The target was a cupin domain-containing protein from Pseudomonadota.

Target sequence: MSEPASTGSTSAPSAAASRTPGAKRAGPGEHLFELATVNHMLGGPDYSSANGSCVEGDRMIVALMRMPVGTGAEPHSHPNEQWIYLLEGACRATIAGKQLEAKAGSLLYIPADAVHAIKVTSDHDVVFFTVKDASHNLFGIKA

Starting antibody Fv, numbered sequentially along each chain: VH: EVQLQQSGPELVQPGASVKISCKTSGYTFTDSPMHWVKQSHGKSLEWIGGIKVRSDETSYKQSFKDKATLTVDKSSSTAYMELNSLTSEDSAVYYCATLAFDYWGQGTLVTVSA VL: DILLTQSPAILSVSPGERVSFSCRASQSIRQFVHWFQQRINGSPRLLIEYATIRLSGIPSRFSGSGSGTDFTLTINSVESEDIADYYCQQDKSPRQTFGSGTKLEIK

This is the structural model for those sequences.
Amino acid sequence: MSEPASTGSTSAPSAAASRTPGAKRAGPGEHLFELATVNHMLGGPDYSSANGSCVEGDRMIVALMRMPVGTGAEPHSHPNEQWIYLLEGACRATIAGKQLEAKAGSLLYIPADAVHAIKVTSDHDVVFFTVKDASHNLFGIKA
Amino acid sequence: EVQLQQSGPELVQPGASVKISCKTSGYTFTDSPMHWVKQSHGKSLEWIGGIKVRSDETSYKQSFKDKATLTVDKSSSTAYMELNSLTSEDSAVYYCATLAFDYWGQGTLVTVSA
Amino acid sequence: DILLTQSPAILSVSPGERVSFSCRASQSIRQFVHWFQQRINGSPRLLIEYATIRLSGIPSRFSGSGSGTDFTLTINSVESEDIADYYCQQDKSPRQTFGSGTKLEIK
Repeated sequence: MSEPASTGSTSAPSAAASRTPGAKRAGPGEHLFELATVNHMLGGPDYSSANGSCVEGDRMIVALMRMPVGTGAEPHSHPNEQWIYLLEGACRATIAGKQLEAKAGSLLYIPADAVHAIKVTSDHDVVFFTVKDASHNLFGIKA
Repeated sequence: EVQLQQSGPELVQPGASVKISCKTSGYTFTDSPMHWVKQSHGKSLEWIGGIKVRSDETSYKQSFKDKATLTVDKSSSTAYMELNSLTSEDSAVYYCATLAFDYWGQGTLVTVSA
Repeated sequence: DILLTQSPAILSVSPGERVSFSCRASQSIRQFVHWFQQRINGSPRLLIEYATIRLSGIPSRFSGSGSGTDFTLTINSVESEDIADYYCQQDKSPRQTFGSGTKLEIK
């Protein structure tokens, strides 16, 4: 759309639009989200197989994502700091030139602007919960 | 340390079958699929197929669907490939590989004597 | 199946020279290309993943580049231990394929 949402509009005066196309913006009075039904979107359309749900607050972006077997995320970066908690599966993560093996229960830390990639190594999908600061939208920049 | 140790060389007659083993250690066997790769003398690497260790689900290159059978034994952390109805065209080195091809076995030479 | 064409079949260079290996895909595979080294009597060794990411323990003289259909592996100063066959591989498709390989020889 040609115009960003303005404050004071009668259609949505108290809520800002999401930074990420397709993400749910947490509005006033909204404190519980059912991620299975809130939305469904790609986590990085140009570089990643990750797909799932995304909700944005004022300062944080959270997502629950699935990466299918045999897929992953090509090398990319973003201004956001990012944490990735694996719920299911296993992967090889390359972060700032360091190769790491992660599995269910692992927590990955991705510094701002660090180039990173993910390759699913398990014989079942990776499912992860991720948090980014809101200095940028959810999508990264292909490297 | 991740290790994939394959069974030793095989010298076999045409029409026979052979079963190659790939014993693993140093990682959780059910965490990654096992792939098998053929390399004929003087030729490139050729993917045969893979097996999902947790589910036993297999996938094969079309040309190997009637040639190769992939199985696993979870209790011994060992993957197997059986090649049937051997001909001289099956003479090759066969590799197992896992963790997205980061780790490979040492190879098993199969020689089918005419 | 996605065909990977490697050229040339043989590269013959002097120690210390820069050398580049070419891999071309029959259709776009974005960055789903991986490079392997195989020394004589050895197993393949993964060098580069996703076209550009050097694996742990791989010397810094190795680098990779490319996206889409054209990919390059470069050794910026060849050493005698680099005598080997080099293969590209794609896994964009579930039916994975390898290139025909390039043999590196040292004069």

Nothing here was measured in a lab: every structure and every effect on binding is a computed prediction.

The first mutant was VL Y50S, which replaced an aromatic ring in CDR-L2 with a small polar side chain. The starting antibody could not be placed reliably on the target, so Y50 had no known partners. Predicted binding was weaker. The mutant's placement was also uncertain, leaving no contacts to explain the drop.

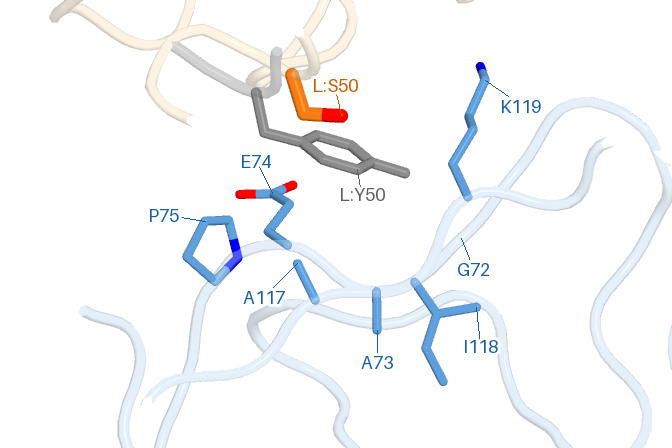
VL Y50S near target E74, P75 and K119, with the old side chain in gray, the new one in orange and target residues in blue. In every panel, a dashed line is a polar contact in that particular model; the discussion ignores those that don't recur across predictions.

Next came VH T30S + VH D102I + VL R30K, in CDR-H1, CDR-H3 and CDR-L1, where the original contacts were likewise unknown. The combination was predicted to diminish binding. It joined two conservative swaps to the loss of a negative charge, but their effects could not be separated.

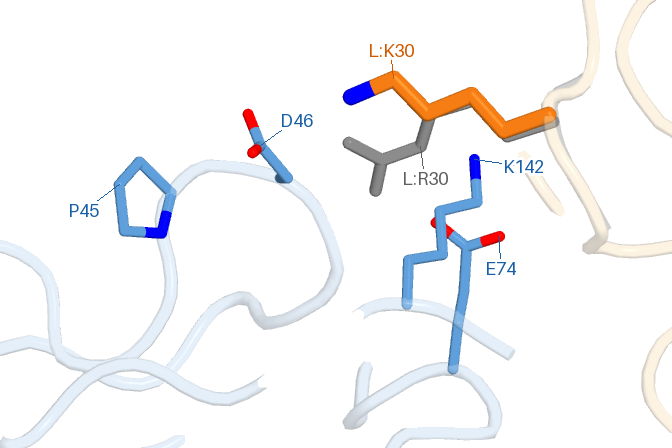
VL R30K with target P45, D46, E74 and K142.

VH S32K put a long, positive side chain in place of a CDR-H1 serine with no established partner. Predicted binding was weaker than for the starting design, and the modelled complex was too uncertain to say why.

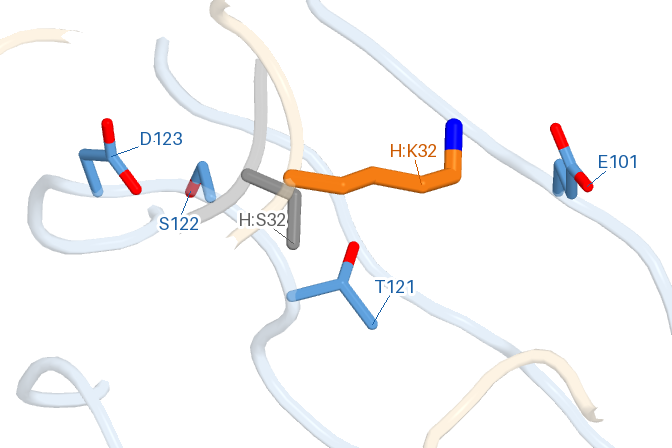
VH S32K beside target E101, T121, S122 and D123.

VL Q31R added a positive charge to CDR-L1, replacing a glutamine whose contacts were unresolved. This was predicted to diminish binding, and the antibody still had no dependable position on the target.

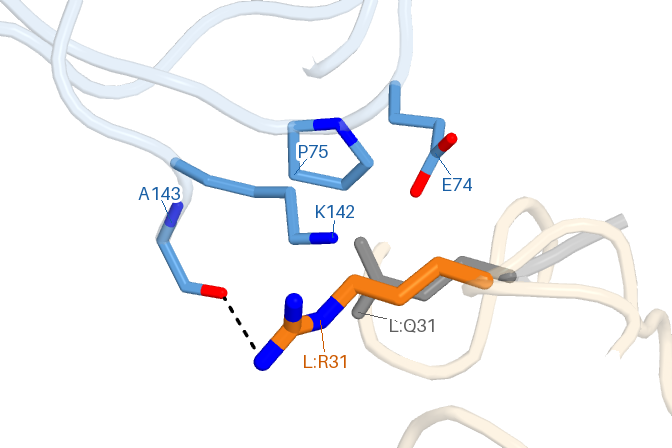
VL Q31R with target E74, P75, K142 and A143.

VH S32A + VH K52R + VL Y50S removed a hydroxyl from CDR-H1, exchanged one basic residue for another in CDR-H2 and repeated the CDR-L2 serine. None of the old residues had defined contacts. Predicted binding came out weaker, with no structural clue to which mutation mattered.

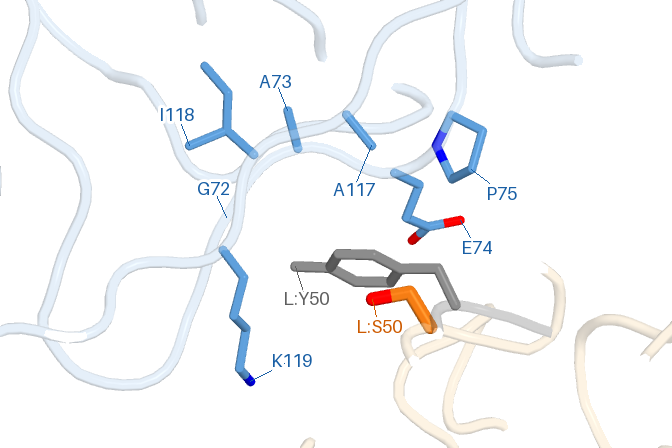
The VL Y50S part of the triple mutant, near target A73, E74, P75 and K119.

VH D31N + VL Q31Y + VL L55Y neutralized an acid in CDR-H1 and put tyrosines into CDR-L1 and CDR-L2, all at sites with unknown partners. The set was predicted to diminish binding, and no trustworthy interface emerged.

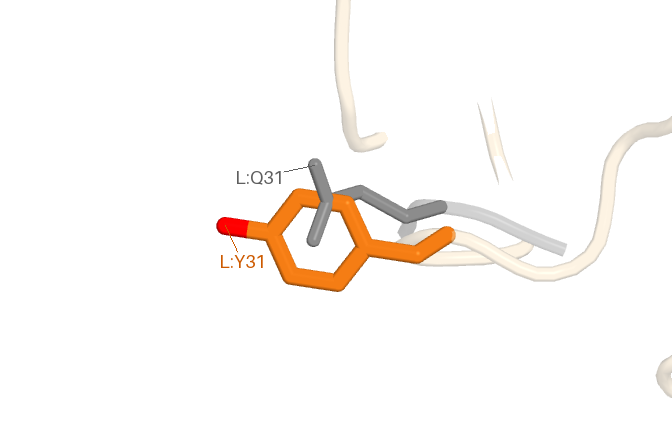
VL Q31Y, with the old binder laid onto the new pose and no target residue close enough to draw.

VL L55V shortened a CDR-L2 leucine of undetermined role while keeping it hydrophobic. Predicted binding was weaker, for no visible reason. The starting sequence remained the best design so far.

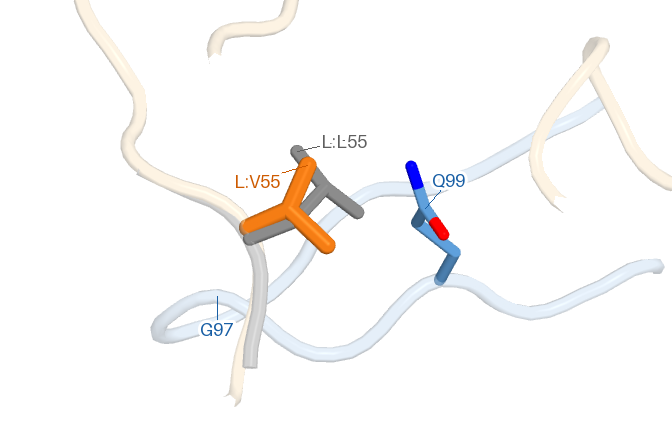
VL L55V near target G97 and Q99, with the old binder laid onto the new pose.

VH K52L exchanged the CDR-H2 lysine, which had no assignable contacts, for a shorter, uncharged side chain. It was predicted to boost binding and became the best design so far. The antibody now took up a well-defined position, with VH L52 resting against target D123.

A lysine might seem the natural partner for an aspartate, but exposed charge pairs often gain little, because both groups must give up water and freedom of movement. Leucine may simply have fitted better against this target loop. The earlier arginine at this position was consistent with that idea, though it came with other mutations.

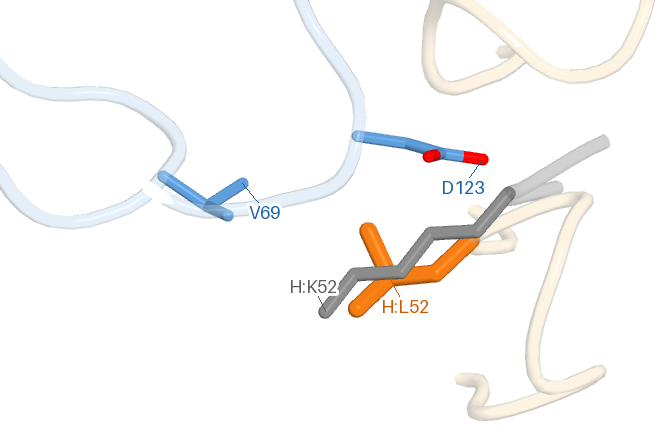
VH K52L with target V69 and D123.

Built on VH K52L, the next mutant was VL E49Q + VL I53H + VL L55Y. The framework residue VL E49 had formed a salt bridge with target R92 and leaned against target K119. In CDR-L2, I53 had touched target P75 and T94, and L55 had lain against target R92.

Predicted binding was much weaker, and the antibody lost its defined position. Glutamine cannot form a salt bridge, so the missing charge was a plausible cause. The more polar histidine and the bulkier tyrosine could also have disturbed the fit.

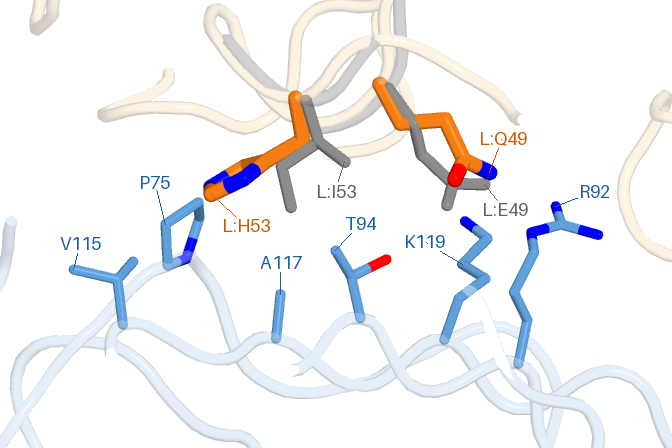
VL I53H and VL E49Q near target P75, R92, T94 and K119, with the mutant laid onto the earlier design's pose.

VH A100D + VL R30H + VL D91Q changed three loops. In CDR-H3, A100 had sat against target K119, which also formed a salt bridge with D91 of CDR-L3. VL R30 had made a salt bridge with target E74 and a hydrogen bond to the backbone of target P45.

Together, the mutations were predicted to diminish binding sharply, and no reliable complex remained. Giving up the charged partners of target K119 and E74 was probably costly. The new VH aspartate might in principle have paired with that lysine, but it did not rescue the combination.

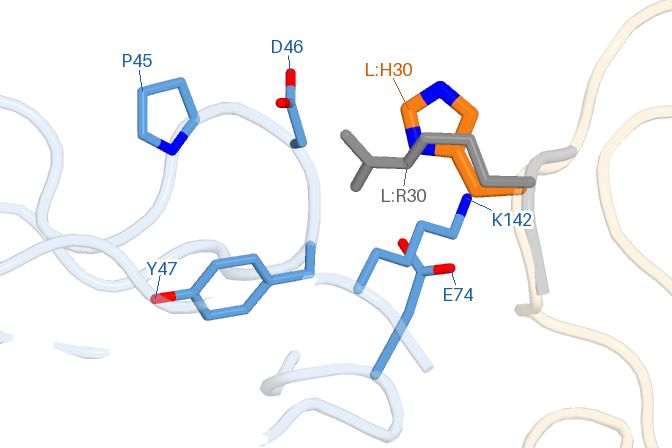
VL R30H near target P45, D46, Y47 and E74, with the mutant laid onto the earlier design's pose.

In VH V53K + VL E49Y + VL L55Q, the CDR-H2 valine being replaced had hydrogen-bonded to target D123 through its backbone. Both VL residues had engaged target R92, E49 by charge and L55 by close packing. Predicted binding was far weaker, and the new contacts could not be resolved. Disruption around target R92 was a reasonable suspect, although the VH lysine could have contributed.

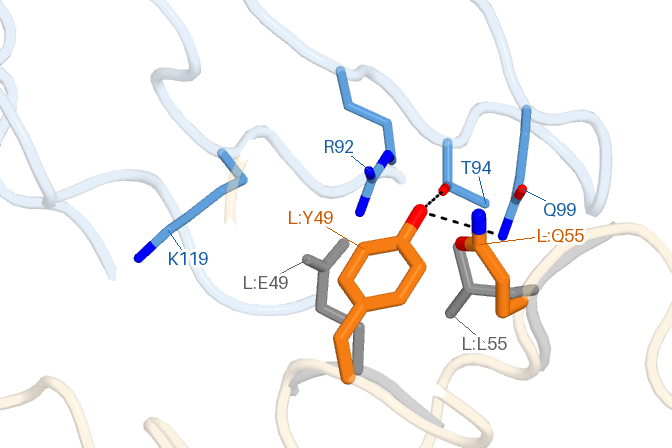
VL E49Y and VL L55Q with target R92, T94, Q99 and K119.

VH L99R altered a CDR-H3 leucine that had only grazed target R92 and T121. Predicted binding was stronger, and the mutation joined VH K52L in the best design so far. The arginine formed a salt bridge with E101, on a strand of the target. Its length and positive charge probably let an underused position reach an acid that leucine could not pair with.

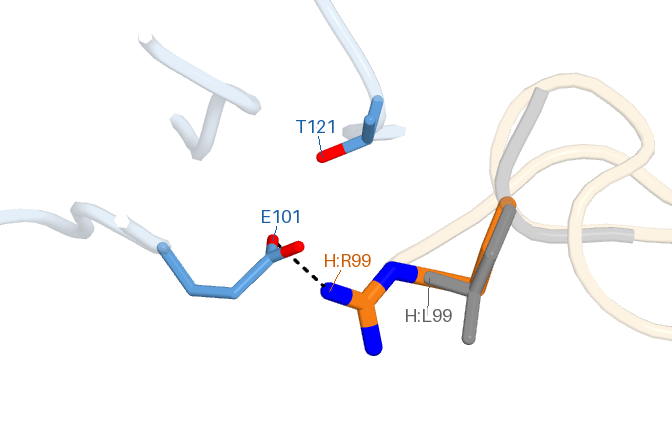
VH L99R with target E101 and T121.

VL E49Y was then tried alone on this new background, where the glutamate still paired with target R92 and touched target K119. The single change was predicted to diminish binding greatly, and the antibody's placement became uncertain again. An acid seemed well suited to a spot next to basic target residues, where a large neutral ring could offer no countercharge. The result also supported the suspicion that losing VL E49 had hurt both earlier triple mutants that lacked it.

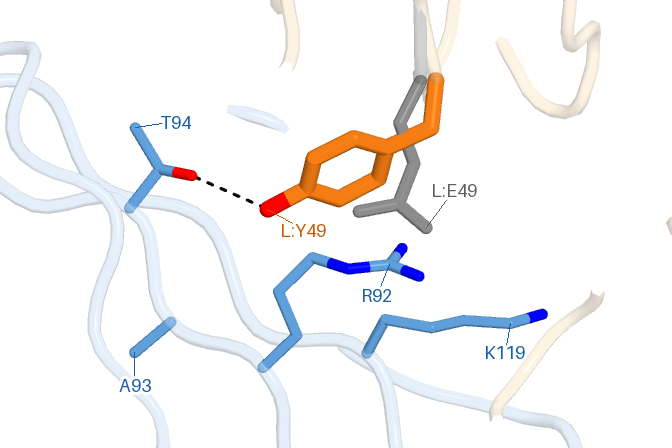
VL E49Y beside target R92, A93, T94 and K119.

VL R30H also got a test of its own. The arginine had formed a salt bridge with target E74 while sitting close to the similarly charged target K142. With histidine, predicted binding was weaker, so the arginine stayed. VL H30 made a hydrogen bond to target E74, and neighbouring VL Q31 lost its contact with target K142. A shorter, mostly neutral side chain should ease any repulsion from that lysine, but the salt bridge was apparently worth more.

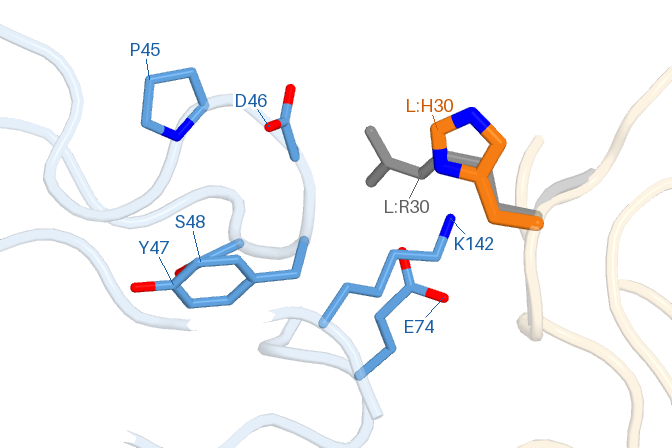
VL R30H with target D46, Y47, E74 and K142.

VH V53P + VL F32N + VL L55M reached separate parts of the site. The backbone of VH V53 had hydrogen-bonded to target D123, VL F32 in CDR-L1 had pressed against target E74, and VL L55 had touched target R92. This mutant was predicted to boost binding greatly, and all three mutations were carried into the best design so far.

VH P53 now nestled against target D123, VL N32 hydrogen-bonded to target E74, and VL M55 kept the contact with target R92. Elsewhere, VH L52 regained a contact with target D123 that had lapsed, and VL R30 settled against target D46 and Y47. VL Q31 no longer touched target K142, and VL Y50 lost its packing against target A117 and I118.

Asparagine's amide plausibly suited a glutamate better than a nonpolar ring did. Proline may have stiffened CDR-H2 in a useful shape, and flexible methionine may have followed the long side chain of target R92 more easily. None was tested alone, so the credit belonged to the set.

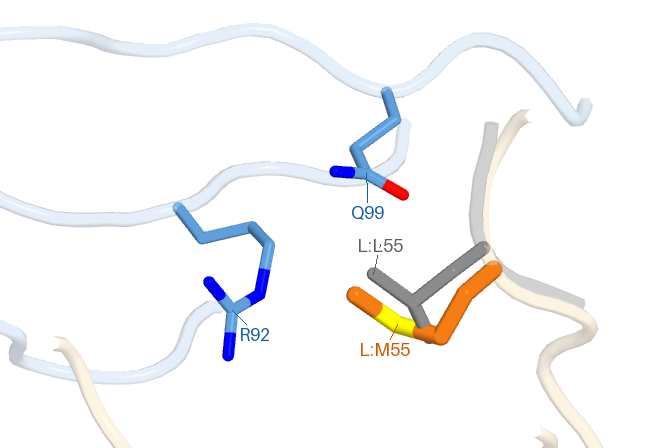
VL L55M with target R92 and Q99.

VL V33L slightly enlarged a CDR-L1 residue that had no consistent contact with the target. Predicted binding was essentially unchanged, and the valine was kept. VL Y50 picked up a contact with target A117, but the leucine itself stayed out of the interface, which probably explained why it mattered so little.

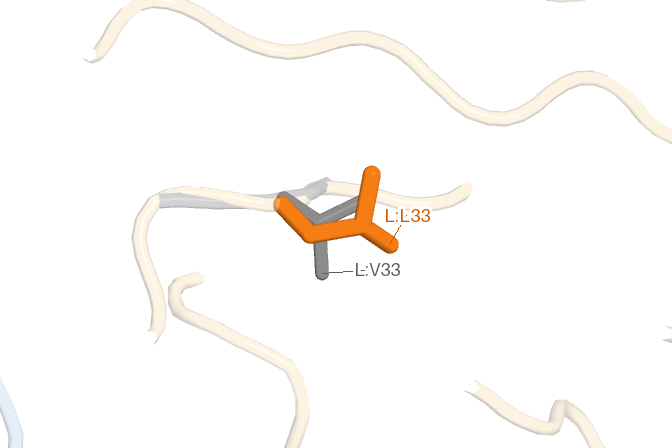
VL V33L, with no target residue near enough to draw.

The best design overall was VH K52L + VH V53P + VH L99R + VL F32N + VL L55M. Its predicted binding was far stronger than that of the starting antibody, and its interface was modelled with confidence.

Final sequence: VH: EVQLQQSGPELVQPGASVKISCKTSGYTFTDSPMHWVKQSHGKSLEWIGGILPRSDETSYKQSFKDKATLTVDKSSSTAYMELNSLTSEDSAVYYCATRAFDYWGQGTLVTVSA VL: DILLTQSPAILSVSPGERVSFSCRASQSIRQNVHWFQQRINGSPRLLIEYATIRMSGIPSRFSGSGSGTDFTLTINSVESEDIADYYCQQDKSPRQTFGSGTKLEIK

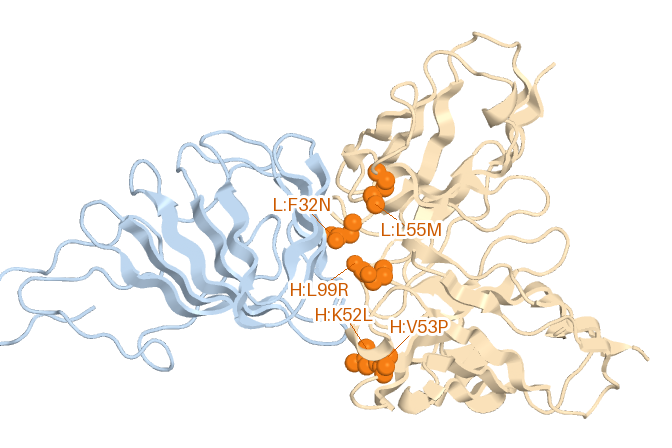
The whole final complex, with the target in pale blue, the binder in pale orange and side chains that differ from the start as orange spheres.

For this target, the predictions favored matching the charges on its strands. Acids at VL 49 and VH 102 paired with target R92, an acid at VL 91 paired with target K119, and arginine at VH 99 reached target E101. Nonpolar and aromatic side chains filled in around them: VH A100 against target K119, VL M55 against target R92, VL I53 against target P75 and T94, and VL Y50 across target A73 to P75 and K119.

Among the target's loops, E74 was best served by polar partners, namely arginine at VL 30, asparagine at VL 32 and the backbone of VL Q31. Target D123 was surrounded by compact, uncharged VH P33, L52 and P53, while VH R54 supplied its countercharge and a hydrogen bond to target H124. VH D31 and S32 added hydrogen bonds to that loop's backbone.

The predictions argued most clearly against replacing the acid at VL 49, even though it lay in the framework. They also disfavored trading VL R30 for histidine, keeping lysine at VH 52 and leaving leucine at VH 99. Extra positive charge at VH 32 or VL 31 did not help the starting design, so added charge looked most promising where a modelled interface offered a specific opposite charge within reach.